# Side-chain substitutions in a minibinder directed at a putative restriction endonuclease domain

The target was a putative restriction endonuclease domain-containing protein from Pseudomonadota, and the starting design was a 79-residue helical minibinder.

Target sequence: MRWAELCNDPLLRDLPGKVELNAYGVIEMSPASNRHGINQMAIGRALAEQLPDGTAMVECSIATSEGVRVPDVAWASADFMACHGDVTPYPAAPEICVEVRSPSNTDAEMVFKTRLFLEAGAVEVWIVSEAGVWHVFDHGGPRPNTRYGVRLPMSIPG

Starting binder sequence: NKSEELTELLRRGFFPAMKAKSPEVKALLDAYLEVRMQSDDGWNSPEAKARRTAIFEKLAEVNPKHAAEYREVIEALKQ

Backbone model:
């Protein structure tokens, strides 16, 4: 199945929760807790307030080598938005892609999405757990902190 | 600055490996990222350094185009 077909299908477009397509065009669904939504909004607000020269967004769709993937939160530069703004799915990842990790997510799931977003062009990928663990990755692998100068209300592991 | 030098070494080796089509190389990259997620109290603990070293040793073997970069990272981890 292609992303455009999913978005326009009367039976599928209203599926509950976050929807993705894998490399085989198979639908993957990730229903979220209310804690997840609170954390997602808090991160989006921090990005919008602290990086005002770009665009913070939630649940944008990104074409990757392993299907269409959807980060929980993203931030895109003005240049990115000028090139891609209203395109669905984006042909490249925004500069910052954020996954809010729930207790049910495995390390393997988080690492897989991290690699895909970096491969798709993200400058940084953040994995932020509900317990306040914040991991930052870039094209050199793990970093101790973000280069964007953003502060989150959560703890950052050292 | 040793931290910046190590980061730059990693970028030269890590990023090209990320684009590899080999399942084995991809698994090693994923294992490397998992070390960060599983390393309580320190990315630079002796245990974490040993796991990172083992991964880069395997990367040098299975992705020899970038073996020189991987071996420099291994040497930096001994410091």
């Amino acid at each position: 199945m292609r992303w455009a077909e999913l978005c326009n299908d009367p039976l599928l477009r209203d599926l509950p929760g976050k929807v993705e397509l894998n490399a085989y065009g198979v639908i993957e669904m990730s229903p979220a807790s209310n804690r997840h939504g609170i954390n997602q909004m808090a991160i989006g607000r921090a990005l919008a307030e602290q990086l005002p020269d770009g665009t913070a967004m939630v649940e944008c769709s990104i074409a990757t080598s392993e299907g269409v993937r959807v980060p929980d939160v993203a931030w895109a530069s003005a240049d990115f938005m000028a090139c891609h703004g209203d395109v669905t799915p984006y042909p490249a990842a925004p500069e910052i892609c954020v996954e809010v990790r729930s207790p049910s997510n495995t390390d393997a799931e988080m690492v897989f999405k991290t690699r895909l977003f970096l491969e798709a062009g993200a400058v940084e990928v953040w994995i932020v757990s509900e317990a306040g663990v914040w991991h930052v990755f870039d094209h050199g692998g793990p970093r101790p902190n973000t280069r964007y100068g953003v502060r989150l209300p959560m703890s950052i592991p050292g | 600055n040793k931290s910046e030098e190590l980061t730059e070494l990693l970028r030269r080796g890590f990023f090209p490996a990320m684009k590899a089509k080999s399942p084995e190389v991809k698994a090693l990259l994923d294992a490397y990222l998992e070390v960060r997620m599983q390393s309580d109290d320190g990315w630079n603990s002796p245990e974490a350094k040993a796991r990172r070293t083992a991964i880069f040793e395997k990367l040098a073997e299975v992705n020899p185009k970038h073996a020189a970069e991987y071996r420099e990272v291994i040497e930096a981890l001994k410091q």

The site on the target comprised a helical face (Asp107 to Glu119), neighbouring strand residues (Ile127, His135, Phe137) and a loop (Asp138 to Arg143). The binder's first helix lay mainly against the loop, and its second against the helix and strands. Every structure and outcome described here was predicted, and none was measured. At each step, a variant was made from the best design so far, the incumbent, and compared with it.

## Step 1

L10F/F15H/R36Q underperformed in silico and was dropped. In the binder, Leu10 had rested on target Gly140, Phe15 on target His139, and Arg36 on target His135, Phe137 and Pro142. The variant could not be placed reliably, leaving each substitution's share unknown.

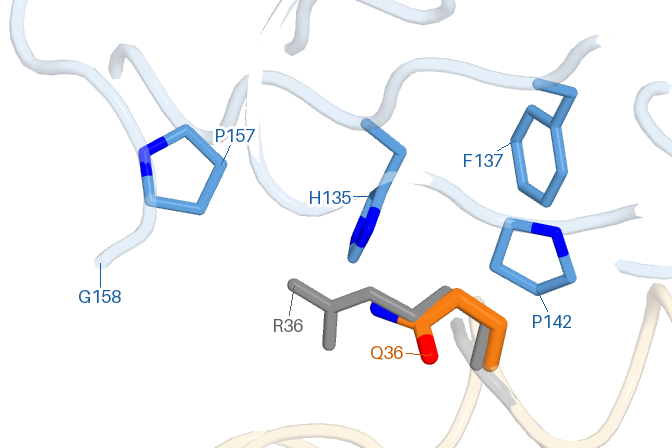
R36Q near target His135, Phe137 and Pro142, with the old side chain gray, the new one orange and target residues blue. Here and below, any dashes link polar atoms that lie close in one sampled model; only those that persist from model to model count as bonds in the text.

## Step 2

E34S left the modelled interaction essentially unchanged and was not kept. Binder Glu34, on helix 2, had lain against target Asp107 and Val111, whereas serine only grazed Val111. The glutamate therefore seemed to contribute little, perhaps because proximity to another acid offset its packing.

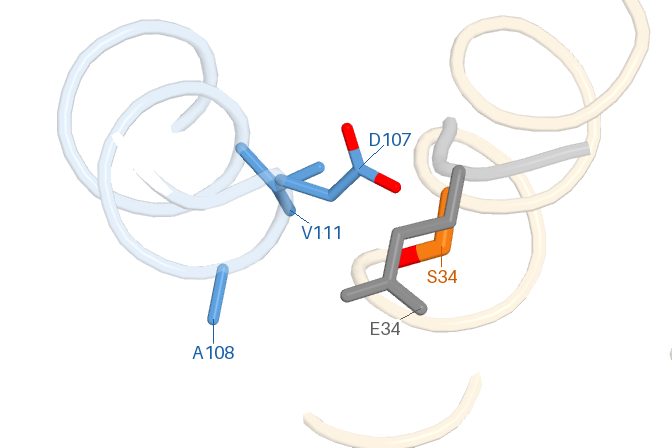
E34S beside target Asp107, Ala108 and Val111.

## Step 3

L33D produced a large predicted loss and was rejected. Binder Leu33, on helix 2, had nestled among target Val111, Thr114 and Phe137; with aspartate, no dependable binding mode emerged. Burying a carboxylate on this largely nonpolar surface probably cost hydration without supplying a charge partner.

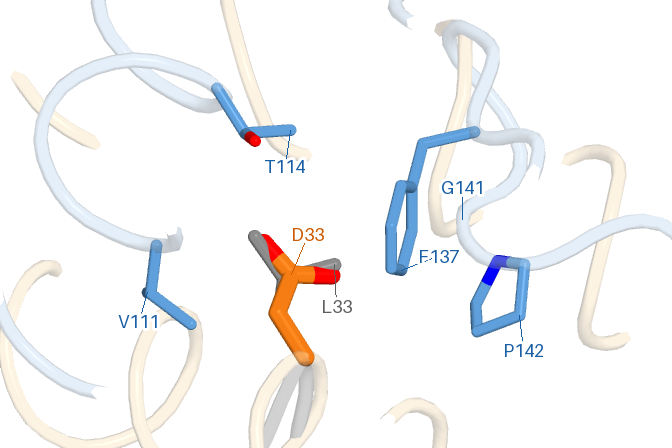
L33D, superimposed on the earlier pose, with target Val111, Thr114 and Phe137.

## Step 4

F14Q/D30W/M37R was far inferior by the score and was discarded. Binder Phe14 had covered target His139 to Gly141, binder Asp30 had paired with target Arg115, and binder Met37 had reached a hydrophobic patch including target Val111, Ile127 and Phe137. The variant's placement was uncertain, and losing any of these interactions could have been responsible.

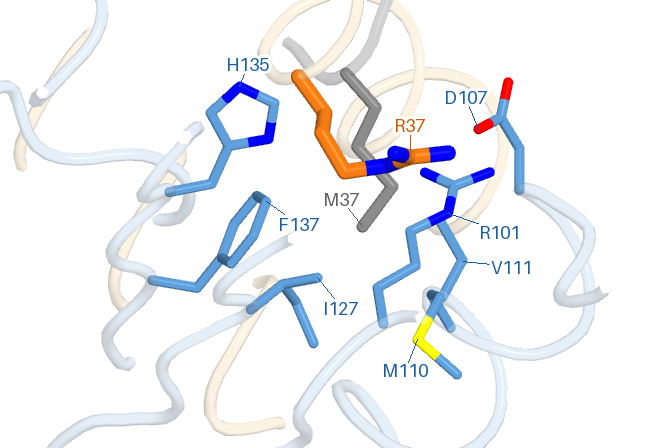
M37R, overlaid on the earlier pose, with target Met110, Val111, Ile127 and Phe137.

## Step 5

With Y32E/E34D/Q38R, the modelled interaction became much weaker, and the incumbent stood. On binder helix 2, Tyr32 had touched target Pro142, Glu34 had met target Asp107 and Val111, and Gln38 had hydrogen-bonded to that same aspartate. No credible pose remained to show which change mattered.

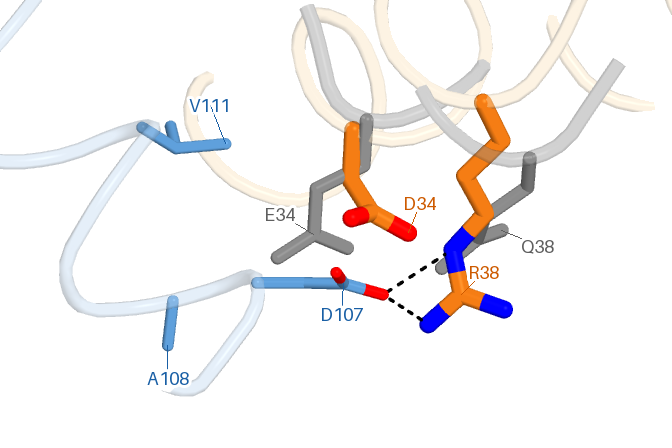
E34D and Q38R near target Asp107, Ala108 and Val111.

## Step 6

F14M/M18Q/E34R was predicted to destabilize the complex severely and was set aside. It removed the binder's Phe14 ring from the target loop, made its Met18 contact with target Leu118 polar, and reversed the charge facing target Asp107. Reduced nonpolar packing was a plausible cause, but the pose was too uncertain to confirm it.

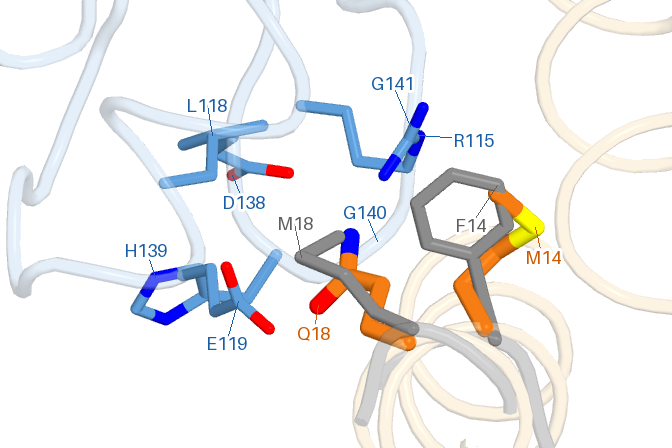
M18Q and F14M, superimposed on the earlier pose, with target Leu118, His139 and Gly140.

## Step 7

T7D performed on a par with the incumbent in silico and was not adopted. Binder Thr7, on helix 1, had merely brushed target Gly140, and aspartate likewise brushed target Pro144. A salt bridge appeared between binder Lys26 and target Glu119, while some packing lapsed elsewhere. The position appeared peripheral.

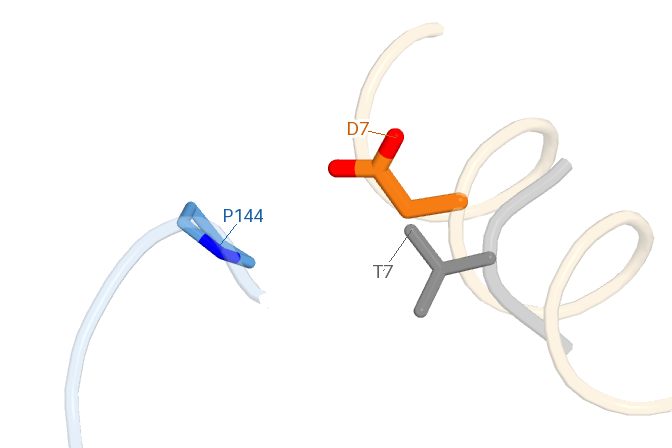
T7D near target Pro144, with the old binder overlaid on the new pose.

## Step 8

Y32F gave a predicted loss, so tyrosine stayed. Either ring lay against target Pro142, but binder Lys26, Leu33 and Met37 lost packing against target Arg115, Thr114 and Asp107, respectively. Removing the hydroxyl may have shifted helix 2, although the local contacts did not reveal why.

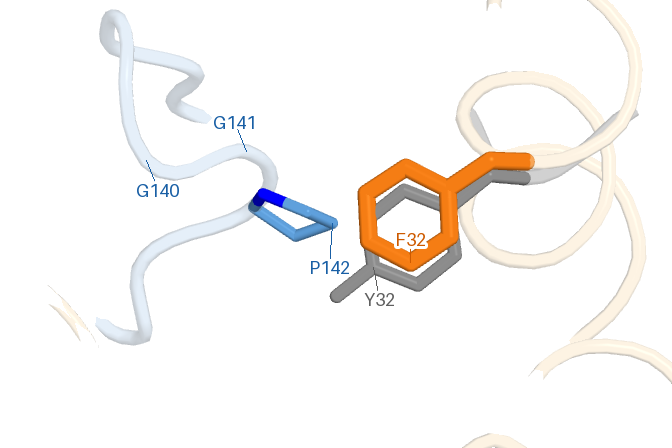
Y32F beside target Gly140, Gly141 and Pro142.

## Step 9

M18R/D30F/L33Y underperformed badly in silico and was abandoned. It put a charge where binder Met18 had met target Leu118, removed the binder's acidic partner for target Arg115, and enlarged binder residue 33 beside target Val111 and Phe137. Without a trustworthy pose, these possible penalties could not be separated.

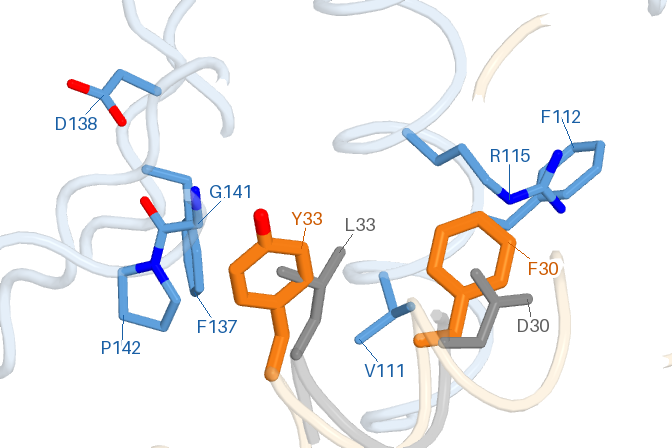
L33Y and D30F, overlaid on the earlier pose, with target Val111, Arg115 and Phe137.

## Step 10

T53I yielded a predicted gain and became the incumbent. Neither side chain at this position in binder helix 3 contacted the target consistently, and binder Leu10 lost its contact with target Gly140. The interface thus did not explain the gain; isoleucine may have suited the binder's own fold better.

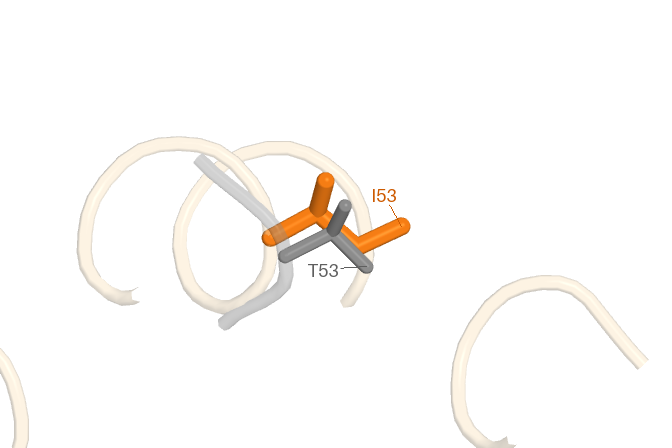
T53I, with no target residue close enough to be drawn.

## Step 11

F15A/E34L/R36Y outperformed the incumbent in silico and replaced it. Binder Tyr36 lay against target His135 as well as Phe137 and Pro142, which the arginine had been touching. Binder Leu34 preserved contact with target Asp107 and Val111 without the acidic charge, while binder Ala15 largely withdrew from target His139. Elsewhere, binder Lys26 paired with target Glu119, and binder Gln38 lost its hydrogen bond. Better nonpolar complementarity was a reasonable inference, though no single substitution could be credited.

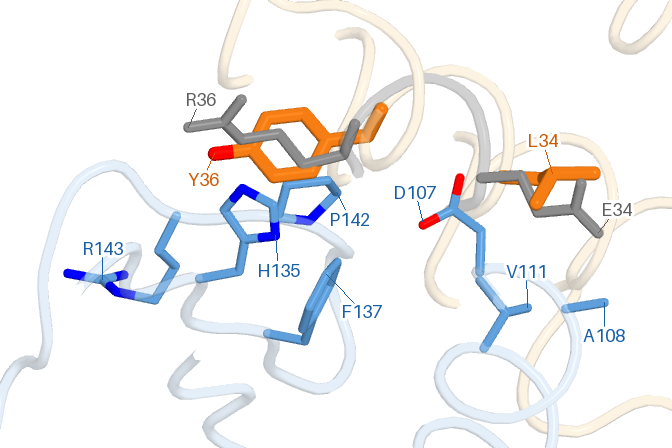
R36Y and E34L with target Asp107, Val111, His135, Phe137 and Pro142.

## Step 12

F14Y/K26R/M37S brought a steep predicted loss and was not retained. Binder Lys26 had paired with target Glu119, and binder Phe14 had lined the target loop. Their replacements were conservative, which made the shortening of binder Met37, beside target Val111 and Phe137, the likeliest cause. The variant had no well-defined pose against which to check this.

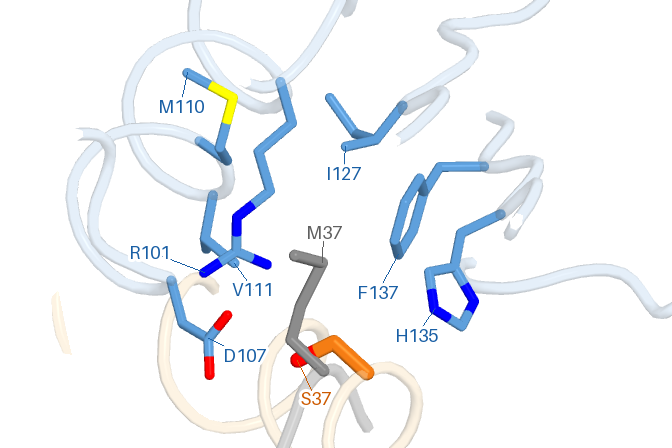
M37S with target Met110, Val111, Ile127 and Phe137.

## Step 13

A60V was superior by the score and was carried forward. This position in binder helix 3 made no sustained target contact before or after, but binder Arg11 gained a hydrogen bond to the backbone of target Pro142. Any benefit was presumably indirect, perhaps through helix packing.

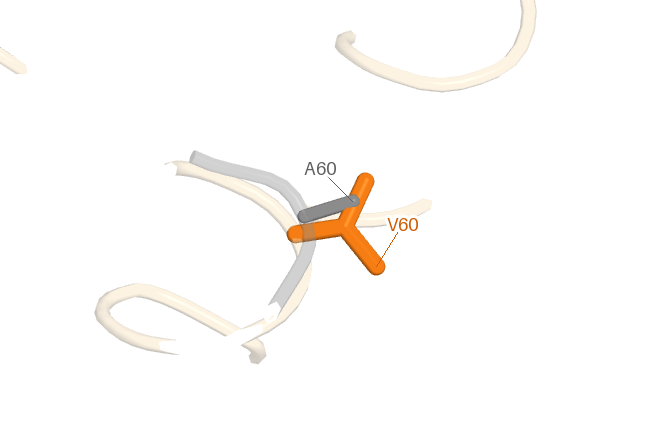
A60V, with no target residue near enough to appear.

## Step 14

S3E/P16L/H66Y was predicted to stabilize the complex and became the incumbent. Binder positions 3 and 16, in helix 1, and 66, in a loop, all remained without lasting target contact. Binder Leu33 regained target Thr114, while binder Met18 and Asp30 lost target His139 and Val111, respectively. Removing a proline may have regularized helix 1, but the contacts offered no clear explanation.

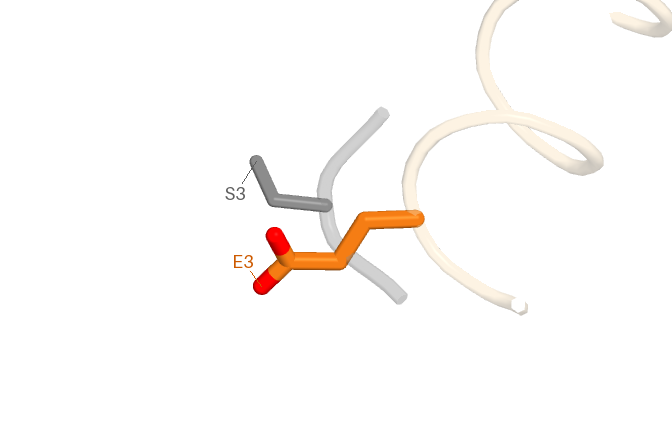
S3E, with no target residue within drawing range.

## Step 15

L33W made the modelled interaction far weaker, and leucine was retained. Tryptophan kept the contacts with target Val111, Thr114 and Phe137 and extended to Arg115, Leu118 and Gly141, while binder Phe14 lost target His139. The indole was probably too bulky to sit there without disturbing neighbouring packing.

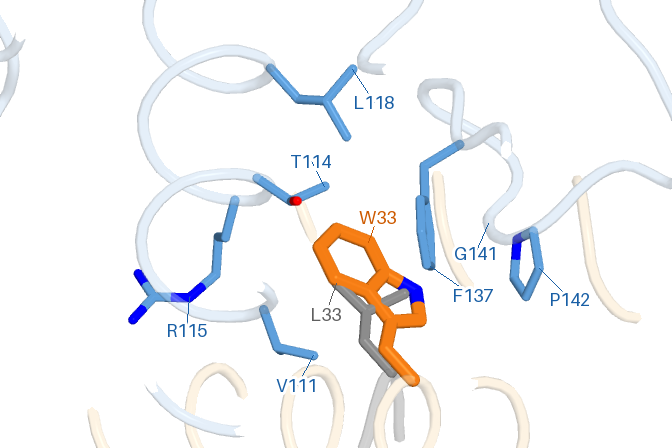
L33W among target Val111, Thr114, Arg115, Leu118 and Phe137.

## Step 16

R11E/L29F/L33M proved markedly inferior by the score and was rejected. Binder Glu11 formed a salt bridge with target Arg143 but forfeited the arginine's bonds to target Asp138 and the Pro142 backbone. Binder Phe29 added target Leu118 to its Arg115 contact, and binder Met33 additionally reached target Arg115. The lost polar bonds or crowding may have outweighed the extra packing.

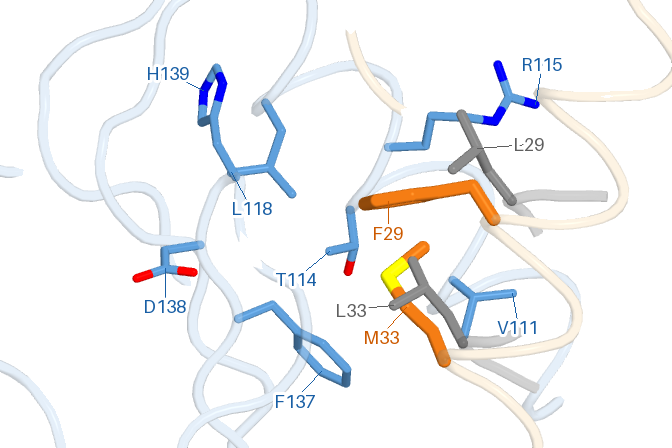
L33M and L29F with target Val111, Arg115, Leu118 and Phe137.

## Step 17

F14H/M18W/L33I underperformed in silico and was dropped. Binder His14 lost target His139, and binder Ile33 lost target Thr114. Binder Trp18 spread from target Leu118 to Arg115, Glu119 and His139, hydrogen-bonding to the latter's backbone. These additions apparently failed to compensate, although individual effects were unresolved.

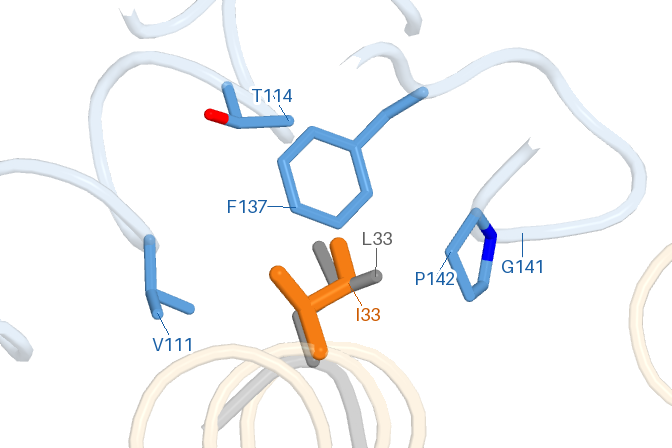
L33I with target Val111, Thr114 and Phe137.

## The final design and the preferences of the site

The best design, from step 14, carried S3E/F15A/P16L/E34L/R36Y/T53I/A60V/H66Y. It far outperformed the starting design in silico, with a confidently predicted interface.

Final binder sequence: NKEEELTELLRRGFALAMKAKSPEVKALLDAYLLVYMQSDDGWNSPEAKARRIAIFEKLVEVNPKYAAEYREVIEALKQ

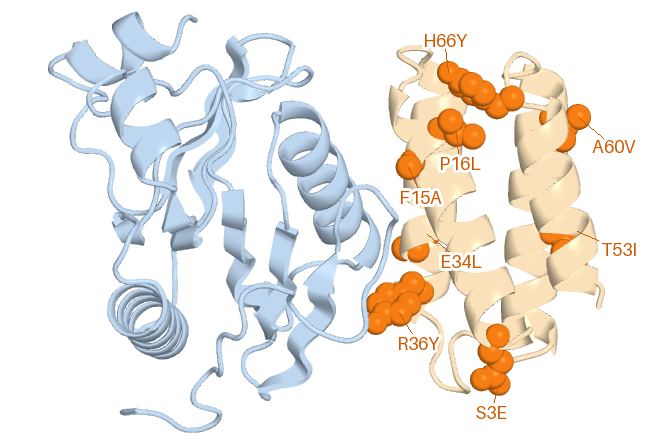
The final complex, with the target pale blue, the binder pale orange and side chains differing from the start as orange spheres.

The predictions favored a nonpolar centre on binder helix 2: Leu33 against target Val111, Thr114 and Phe137, and Met37 reaching target Ile127, flanked by Leu34 and an aromatic Tyr36. Tyrosine was also preferred to phenylalanine at binder position 32. On helix 1, the favored designs kept Phe14 on the target's His139 to Gly141 loop and Met18 on target Leu118. Around this centre, binder Arg11, Lys26 and Asp30 paired with target Asp138, Glu119 and Arg115, respectively. Modestly larger hydrophobic residues in binder helix 3 helped without touching the target.

The clearest changes to avoid were an acidic or very bulky side chain at binder position 33. Polar replacements of binder Phe14, Met18 or Met37, removal of Asp30 and charge reversal at Arg11 were also disfavored, though tested only in combinations. On this surface, the predictions favored well-fitted side chains over those that simply touched more of the target.